The binder covered a largely nonpolar surface of the thiol:disulfide interchange protein CycY from Bradyrhizobium diazoefficiens, formed mostly by loops, with a few helix and strand residues.

Target sequence: GDPSRIPSALIGRPAPQTALPPLEGLQADNVQVPGLDPAAFKGKVSLVNVWASWCVPCHDEAPLLTELGKDKRFQLVGINYKDAADNARRFLGRYGNPFGRVGVDANGRASIEWGVYGVPETFVVGREGTIVYKLVGPITPDNLRSVLLPQMEKALK

Starting minibinder, 75 residues: DDELDRPLTEKELKELIKEFKKKLSKQPDLKEFFENQVEIIKDYLKYLMRKGYKVTKKDVIKLFKKLFKQYINIQ

Co-folded model of the target and the binder:
């Protein structure tokens, strides 16, 4: 390809190994929702969504993520990007929390390791902990059906 | 076009980012979202430059179009 081309996400490479602290005070069934732990990708097909409360299209995609969270074949993981903790909790309270884990990227450095250049972005991580697909921009009904779900299902095999 | 394909310096990137920020600021109800998105793009492109990647004006325009075309007309 074009040598000046900005590299895409680390498709085919292990997910970054940087752990992220939990969003303090975010509970599910009276238990603190854990942070991002890269070891937790092994053995599971994971959807990693980079989001923030200030992100206009993140509000648009949130209902679709809530529906995806009901599908227990997949682990949903949130990376909360440079956000105020109160606002992040309010966002998840408004739409329901679809994520089994939410890691806080307060300074944005972990997201750079993931190759994030816009919010939202969504990654499919396979059972071996390898990034197999990256979606830039919000999940929509069209791209969920035509691209993202097929990639998630492919990663299950 | 040679000018679009020339690698930017960090100073030139900063100035180009400022131009896009100005266009986006004409929509004040989206100000926080745009300012944060512009900073993400800037931080990512600076990271690539420091890793030795060539980042051109064409690359920056392409990223801004990909992320913002529904909000502004970028040429």
């Amino acid at each position: 390809g074009d040598p000046s081309r900005i590299p895409s996400a680390l498709i085919g490479r292990p997910a970054p190994q940087t752990a992220l602290p939990p969003l303090e005070g975010l509970q599910a069934d009276n238990v603190q929702v854990p942070g991002l732990d890269p070891a937790a990708f092994k053995g599971k097909v994971s959807l990693v969504n980079v989001w923030a409360s200030w992100c206009v299209p993140c509000h648009d995609e949130a209902p679709l993520l809530t529906e995806l969270g009901k599908d227990k074949r997949f682990q949903l993981v949130g990376i909360n990007y440079k956000d105020a903790a109160d606002n992040a909790r309010r966002f998840l309270g408004r739409y329901g929390n679809p994520f089994g884990r939410v890691g806080v990227d307060a300074n944005g450095r972990a997201s750079i390791e993931w190759g994030v250049y816009g919010v939202p972005e969504t990654f499919v991580v396979g059972r071996e902990g390898t990034i197999v697909y990256k979606l830039v921009g919000p999940i929509t009904p069209d791209n969920l059906r035509s691209v993202l779900l097929p990639q998630m299902e492919k990663a299950l095999k | 076009d040679d000018e679009l394909d020339r690698p930017l310096t960090e100073k030139e990137l900063k100035e180009l980012i400022k131009e896009f920020k100005k266009k986006l600021s004409k929509q004040p109800d989206l100000k926080e979202f745009f300012e944060n998105q512009v900073e993400i793009i800037k931080d990512y492109l600076k990271y690539l430059m420091r890793k030795g990647y060539k980042v051109t004006k064409k690359d920056v325009i392409k990223l801004f179009k990909k992320l913002f075309k529904q909000y502004i007309n970028i040429q």

Binder helix 2 ran from target Trp54, across the loop spanning Gly115 to Val119, to target Ile6 and Pro7. Helix 3 added contacts around target Tyr117. All structures and outcomes were computed, not measured by experiment. Each design carried mutations made to the best binder so far, called the reference.

## Design 1

Leucine 48 to isoleucine, lysine 54 to threonine and leucine 67 to tyrosine were examined together. Predicted binding was essentially unaffected. Binder Ile48 kept the leucine's contacts, Thr54 met target Pro3 and Ser4, and Tyr67 reached target Val136 and hydrogen-bonded to Glu121. Binder Asp59 came near the like-charged target Asp2, possibly offsetting these gains.

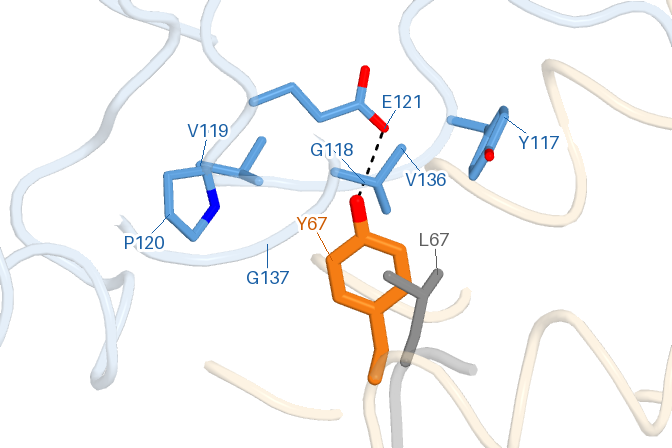
Leucine 67 to tyrosine (old side chain gray, new orange), with target Tyr117, Glu121 and Val136 in blue. In every panel, a dashed line is a polar contact in that particular model; the description keeps to bonds found in a majority of the models.

## Design 2

With glutamate 32 to lysine and tyrosine 53 to leucine, binding was expected to be far weaker than the reference's. The old residues had rested on target Trp54 and Pro7, respectively, and neither replacement held a lasting contact. The binder shifted, and its Phe33 left target Trp54 and Cys55. Loosening both ends of the interface probably contributed.

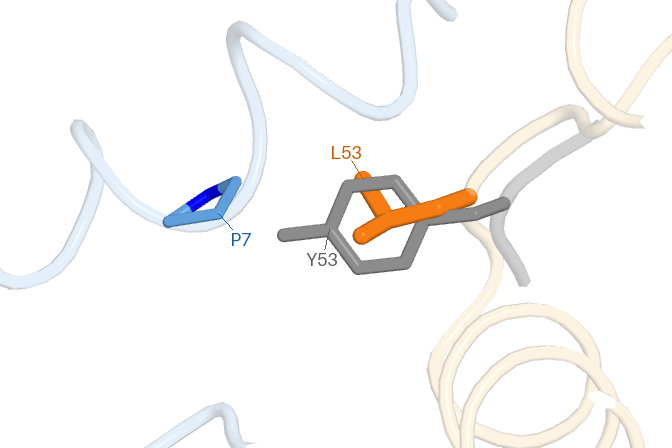
Tyrosine 53 to leucine beside target Pro7.

## Design 3

Modelling placed phenylalanine 33 to arginine with tyrosine 47 to phenylalanine below the reference. Binder Phe33 had covered target Trp54 through Pro57, whereas arginine retained only Val56. Binder Phe47 still lay against target Ile112, so a charged group on a nonpolar patch seemed the likelier cause.

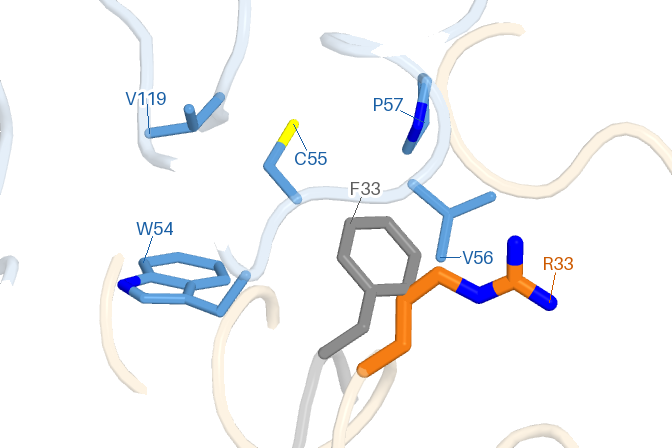
Phenylalanine 33 to arginine near target Trp54, Cys55, Val56 and Pro57.

## Design 4

Between the reference and the variant with leucine 30 to tryptophan and isoleucine 41 to phenylalanine, the better predicted binder was the reference. The larger rings made fuller contact with target Val56 and Tyr117, respectively. However, binder Phe33 and Leu63 lost those same partners, and binder Asp43 lost its salt bridge to target Lys82. The bulk may have displaced useful contacts.

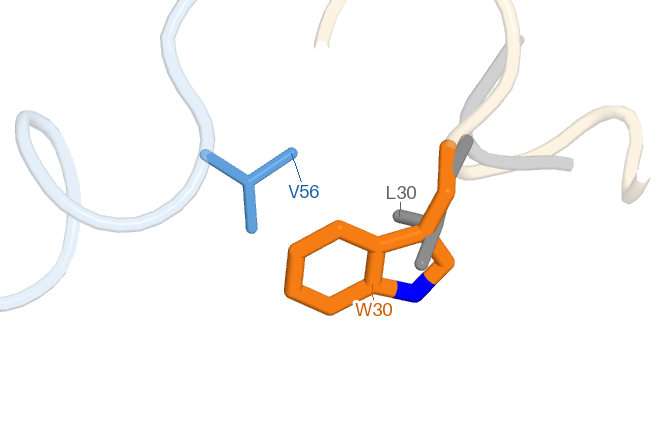
Leucine 30 to tryptophan beside target Val56.

## Design 5

Phenylalanine 33 to valine and tyrosine 71 to methionine were examined next. Modelled binding was about the same. Binder Val33 held target Val56 and Pro57 but gave up Trp54 and Cys55. Where tyrosine had only grazed the surface, binder Met71 settled against target Pro57, Val119 and Gly137, perhaps compensating.

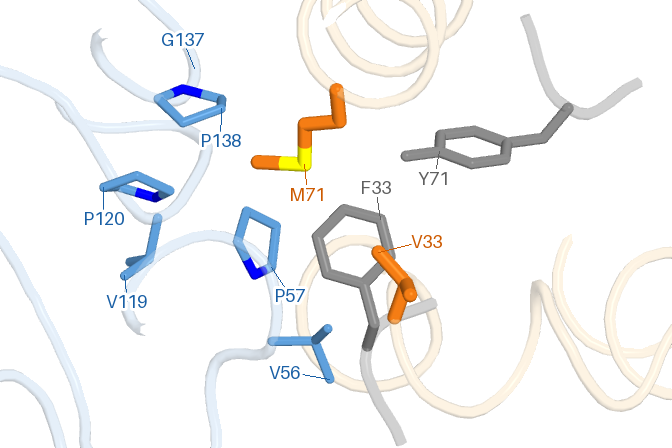
Phenylalanine 33 to valine and tyrosine 71 to methionine near target Val56, Pro57 and Val119, with the old binder overlaid on the new pose.

## Design 6

For leucine 45 to phenylalanine with aspartate 59 to asparagine, expected binding was on par with the reference's. Binder position 45 only brushed target Ile6 with either side chain. Binder Asn59 left Ile6 for faint contact with target Pro3 and Ser4, suggesting that both positions were peripheral. The starting design remained the reference.

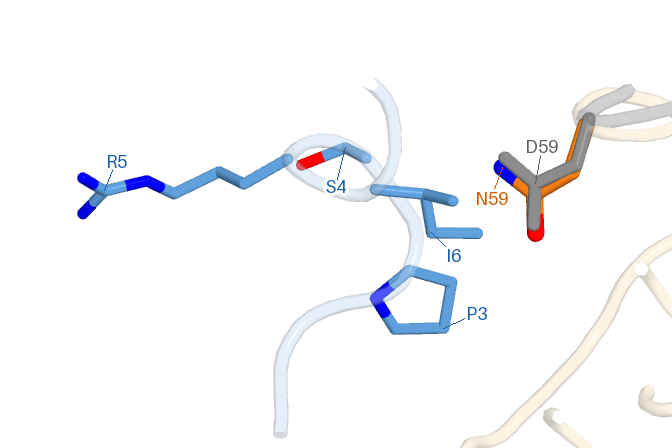
Aspartate 59 to asparagine near target Pro3, Ser4 and Ile6.

## Design 7

The calculation put isoleucine 40 to valine with lysine 66 to glutamate above the reference. Binder Val40 kept target Tyr81, Tyr117 and Val119 and exchanged Val116 for Gly118, while binder Tyr44 picked up Val116. Binder Glu66 preserved the hydrogen bond to target Tyr117 and now also lay against it. A closer fit around this loop was plausible, though neither mutation was isolated. Both were carried forward.

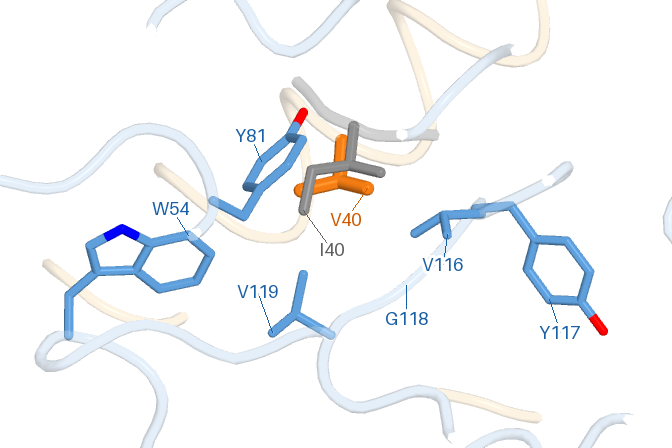
Isoleucine 40 to valine among target Tyr81, Tyr117, Gly118 and Val119.

## Design 8

Of the reference and the variant with asparagine 36 to arginine and leucine 67 to valine, the variant was predicted to bind slightly better. Binder Arg36 stayed on target Trp54, and its longer side chain hydrogen-bonded to the backbone of target Lys82. Binder Val67 retained target Tyr117 and Gly118, while binder Glu32 slipped from Trp54. Either mutation could have helped, and both entered the reference.

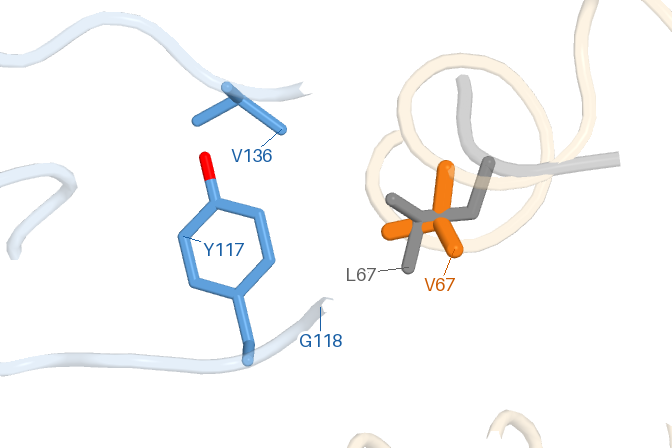
Leucine 67 to valine near target Tyr117, Gly118 and Val136.

## Design 9

This design tested glutamine 27 to asparagine and glutamate 32 to aspartate. Computed binding was effectively unchanged. Binder position 27 had no stable partner and position 32 only skimmed target Trp54, before and after. Binder Arg36 lost its hydrogen bond to target Lys82, suggesting that this bond was dispensable.

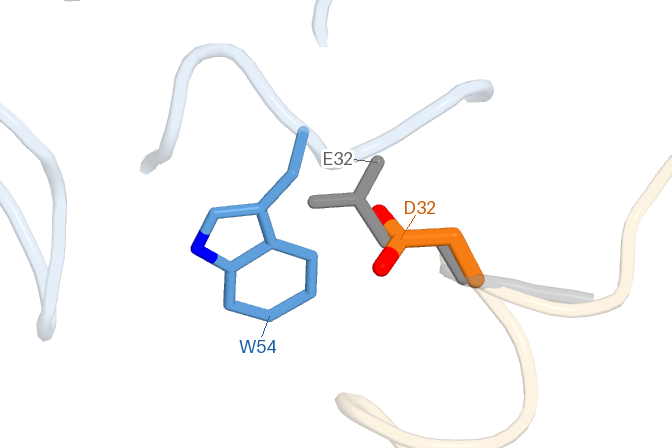
Glutamate 32 to aspartate beside target Trp54.

## Design 10

With arginine 36 to lysine, glutamine 37 to asparagine and tyrosine 44 to phenylalanine, binding was expected to be slightly stronger than the reference's. Binder Lys36 kept target Trp54 without the bond to Lys82. The shorter amide of binder Asn37 still hydrogen-bonded to the backbone of target Val119, and binder Phe44 covered target Gly115 and Tyr117 without a hydroxyl. The contacts did not clearly explain the gain. All three mutations were kept.

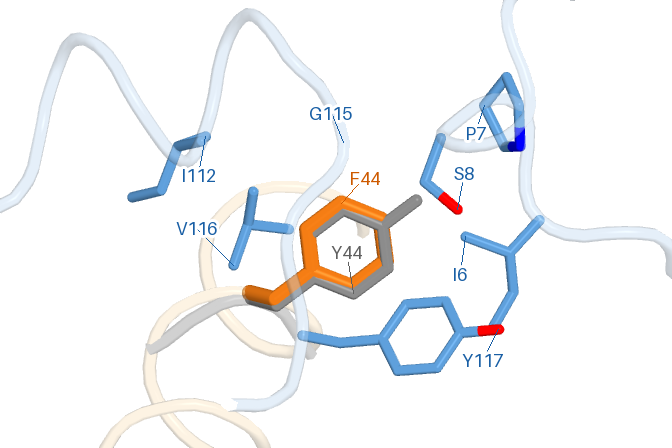
Tyrosine 44 to phenylalanine near target Gly115, Val116 and Tyr117.

## Design 11

Modelling left isoleucine 41 to leucine with aspartate 59 to serine level with the reference. Binder Leu41 gained a hydrogen bond between its backbone and that of target Tyr117, but binder Ser59 and Leu48 both came away from target Ile6. These changes may have cancelled out.

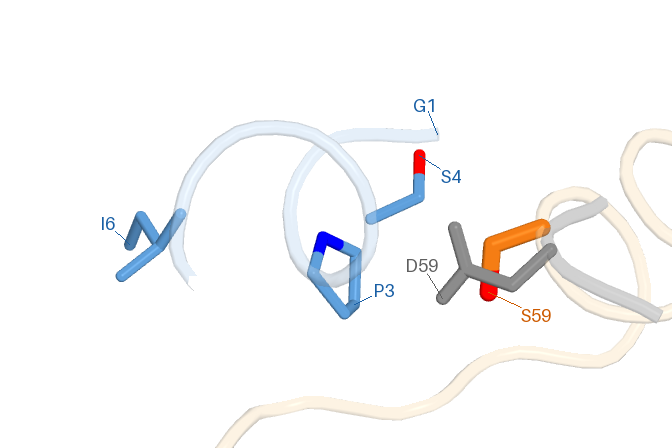
Aspartate 59 to serine near target Gly1, Pro3 and Ile6.

## Design 12

Between the reference and the variant with leucine 24 to valine and tyrosine 47 to histidine, the reference was by far the better predicted binder. The variant could not be placed reliably on the target. Binder Leu24 had made no lasting target contact, whereas Tyr47 had rested on target Ile112. The smaller, more polar histidine may have suited that partner poorly, although an effect of Val24 on the binder's fold was also possible.

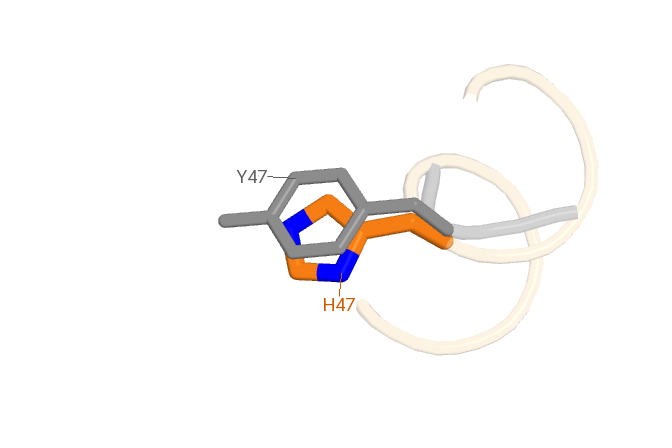
Tyrosine 47 to histidine, with the old binder overlaid on the new pose and no target residue near enough to draw.

## Design 13

Phenylalanine 44 to tyrosine was examined with leucine 63 to isoleucine. Predicted binding stayed about the same. The restored binder Tyr44 added target Ile6 and Val116, and binder Ile63 stayed on target Tyr117. Binder Val40 and Glu66 lost packing against Val116 and Tyr117, respectively. Either ring appeared acceptable at position 44.

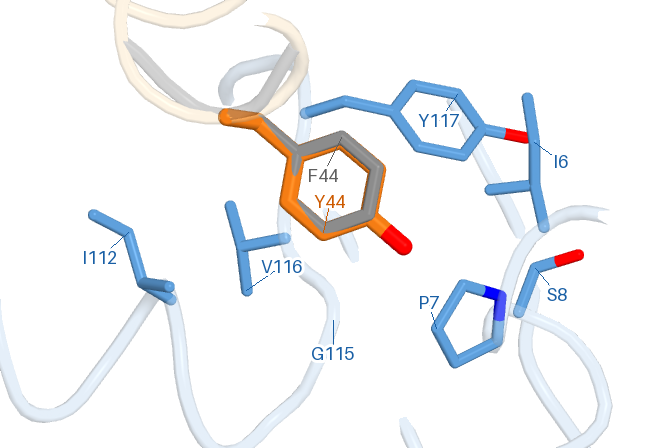
Phenylalanine 44 to tyrosine among target Ile6, Gly115, Val116 and Tyr117.

## Design 14

For asparagine 37 to proline with phenylalanine 44 to tryptophan, expected binding was far weaker than the reference's. No trustworthy bound arrangement emerged. Proline removed the amide that had bonded to target Val119 and could have kinked binder helix 2, while tryptophan may have been too large to lie over target Gly115 and Tyr117. Their effects could not be separated.

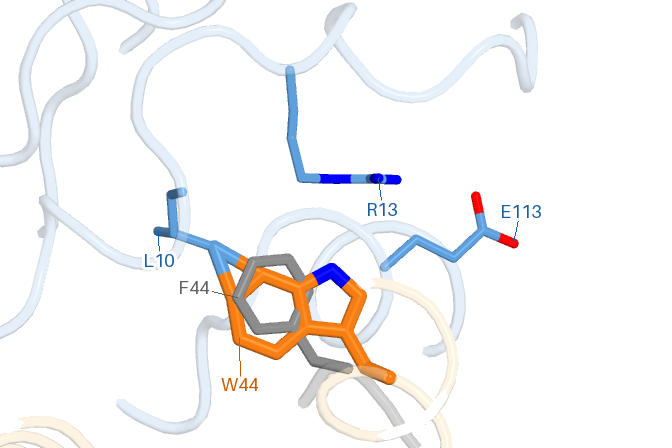
Phenylalanine 44 to tryptophan near target Leu10, Arg13 and Glu113, with the old binder overlaid on the new pose.

## Design 15

The calculation put aspartate 5 to glutamate, glutamate 32 to aspartate and glutamate 39 to glutamine, taken together, far below the reference. The binder's placement became uncertain. Of the three original residues, only Glu32 had held a target contact, with Trp54, and aspartate there had been tolerated in design 9 on an earlier reference. The contacts did not account for so large a drop.

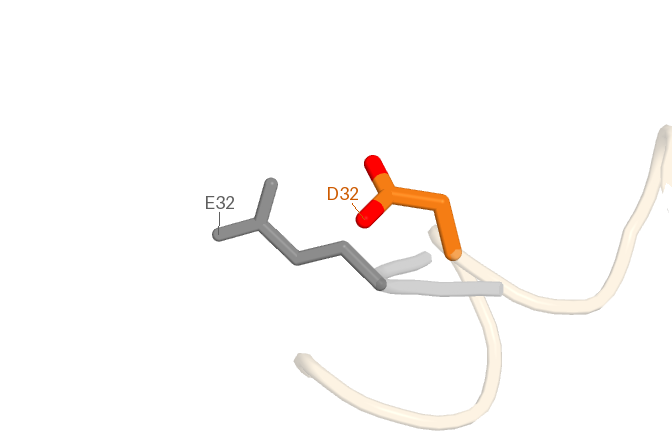
Glutamate 32 to aspartate, with the old binder overlaid on the new pose and no target residue within drawing range.

## The final binder

Design 10 was the best overall: DDELDRPLTEKELKELIKEFKKKLSKQPDLKEFFEKNVEVIKDFLKYLMRKGYKVTKKDVIKLFKEVFKQYINIQ

It carried Lys36, Asn37, Val40, Phe44, Glu66 and Val67 in place of the starting residues. It was predicted to bind far better than the start, with a confidently modelled interface.

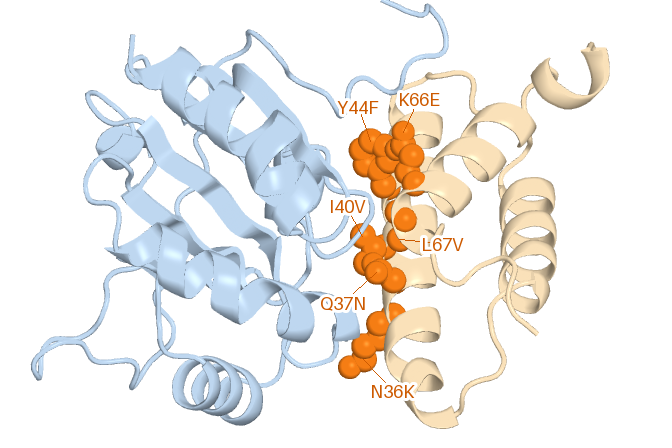
The final complex, with the target pale blue, the binder pale orange and side chains differing from the start as orange spheres.

The predictions favored a close fit around the target loop from Gly115 to Val119. On binder helix 2, this meant an amide at 37 bonding to the backbone of target Val119, a small branched side chain at 40, and phenylalanine or tyrosine at 44. On helix 3, aliphatic residues at 63 and 67 and a hydrogen-bonding glutamate at 66 surrounded target Tyr117.

Farther out, the favored binders kept a nonpolar residue at 33 by target Pro57, a long basic side chain at 36 on target Trp54, and tyrosines at 47 and 53 against target Ile112 and Pro7. Binder Asp43 paired with target Lys82, although design 6 lost that salt bridge without an overall penalty. Binder position 59 tolerated several small polar residues.

The predictions argued against positive charge at binder positions 32 or 33, large rings at 30 and 41 together, proline at 37, tryptophan at 44, and replacing Tyr47 or Tyr53, though each warning came from combined mutations. Overall, they favored conservative, often smaller side chains at the center of the interface over added bulk.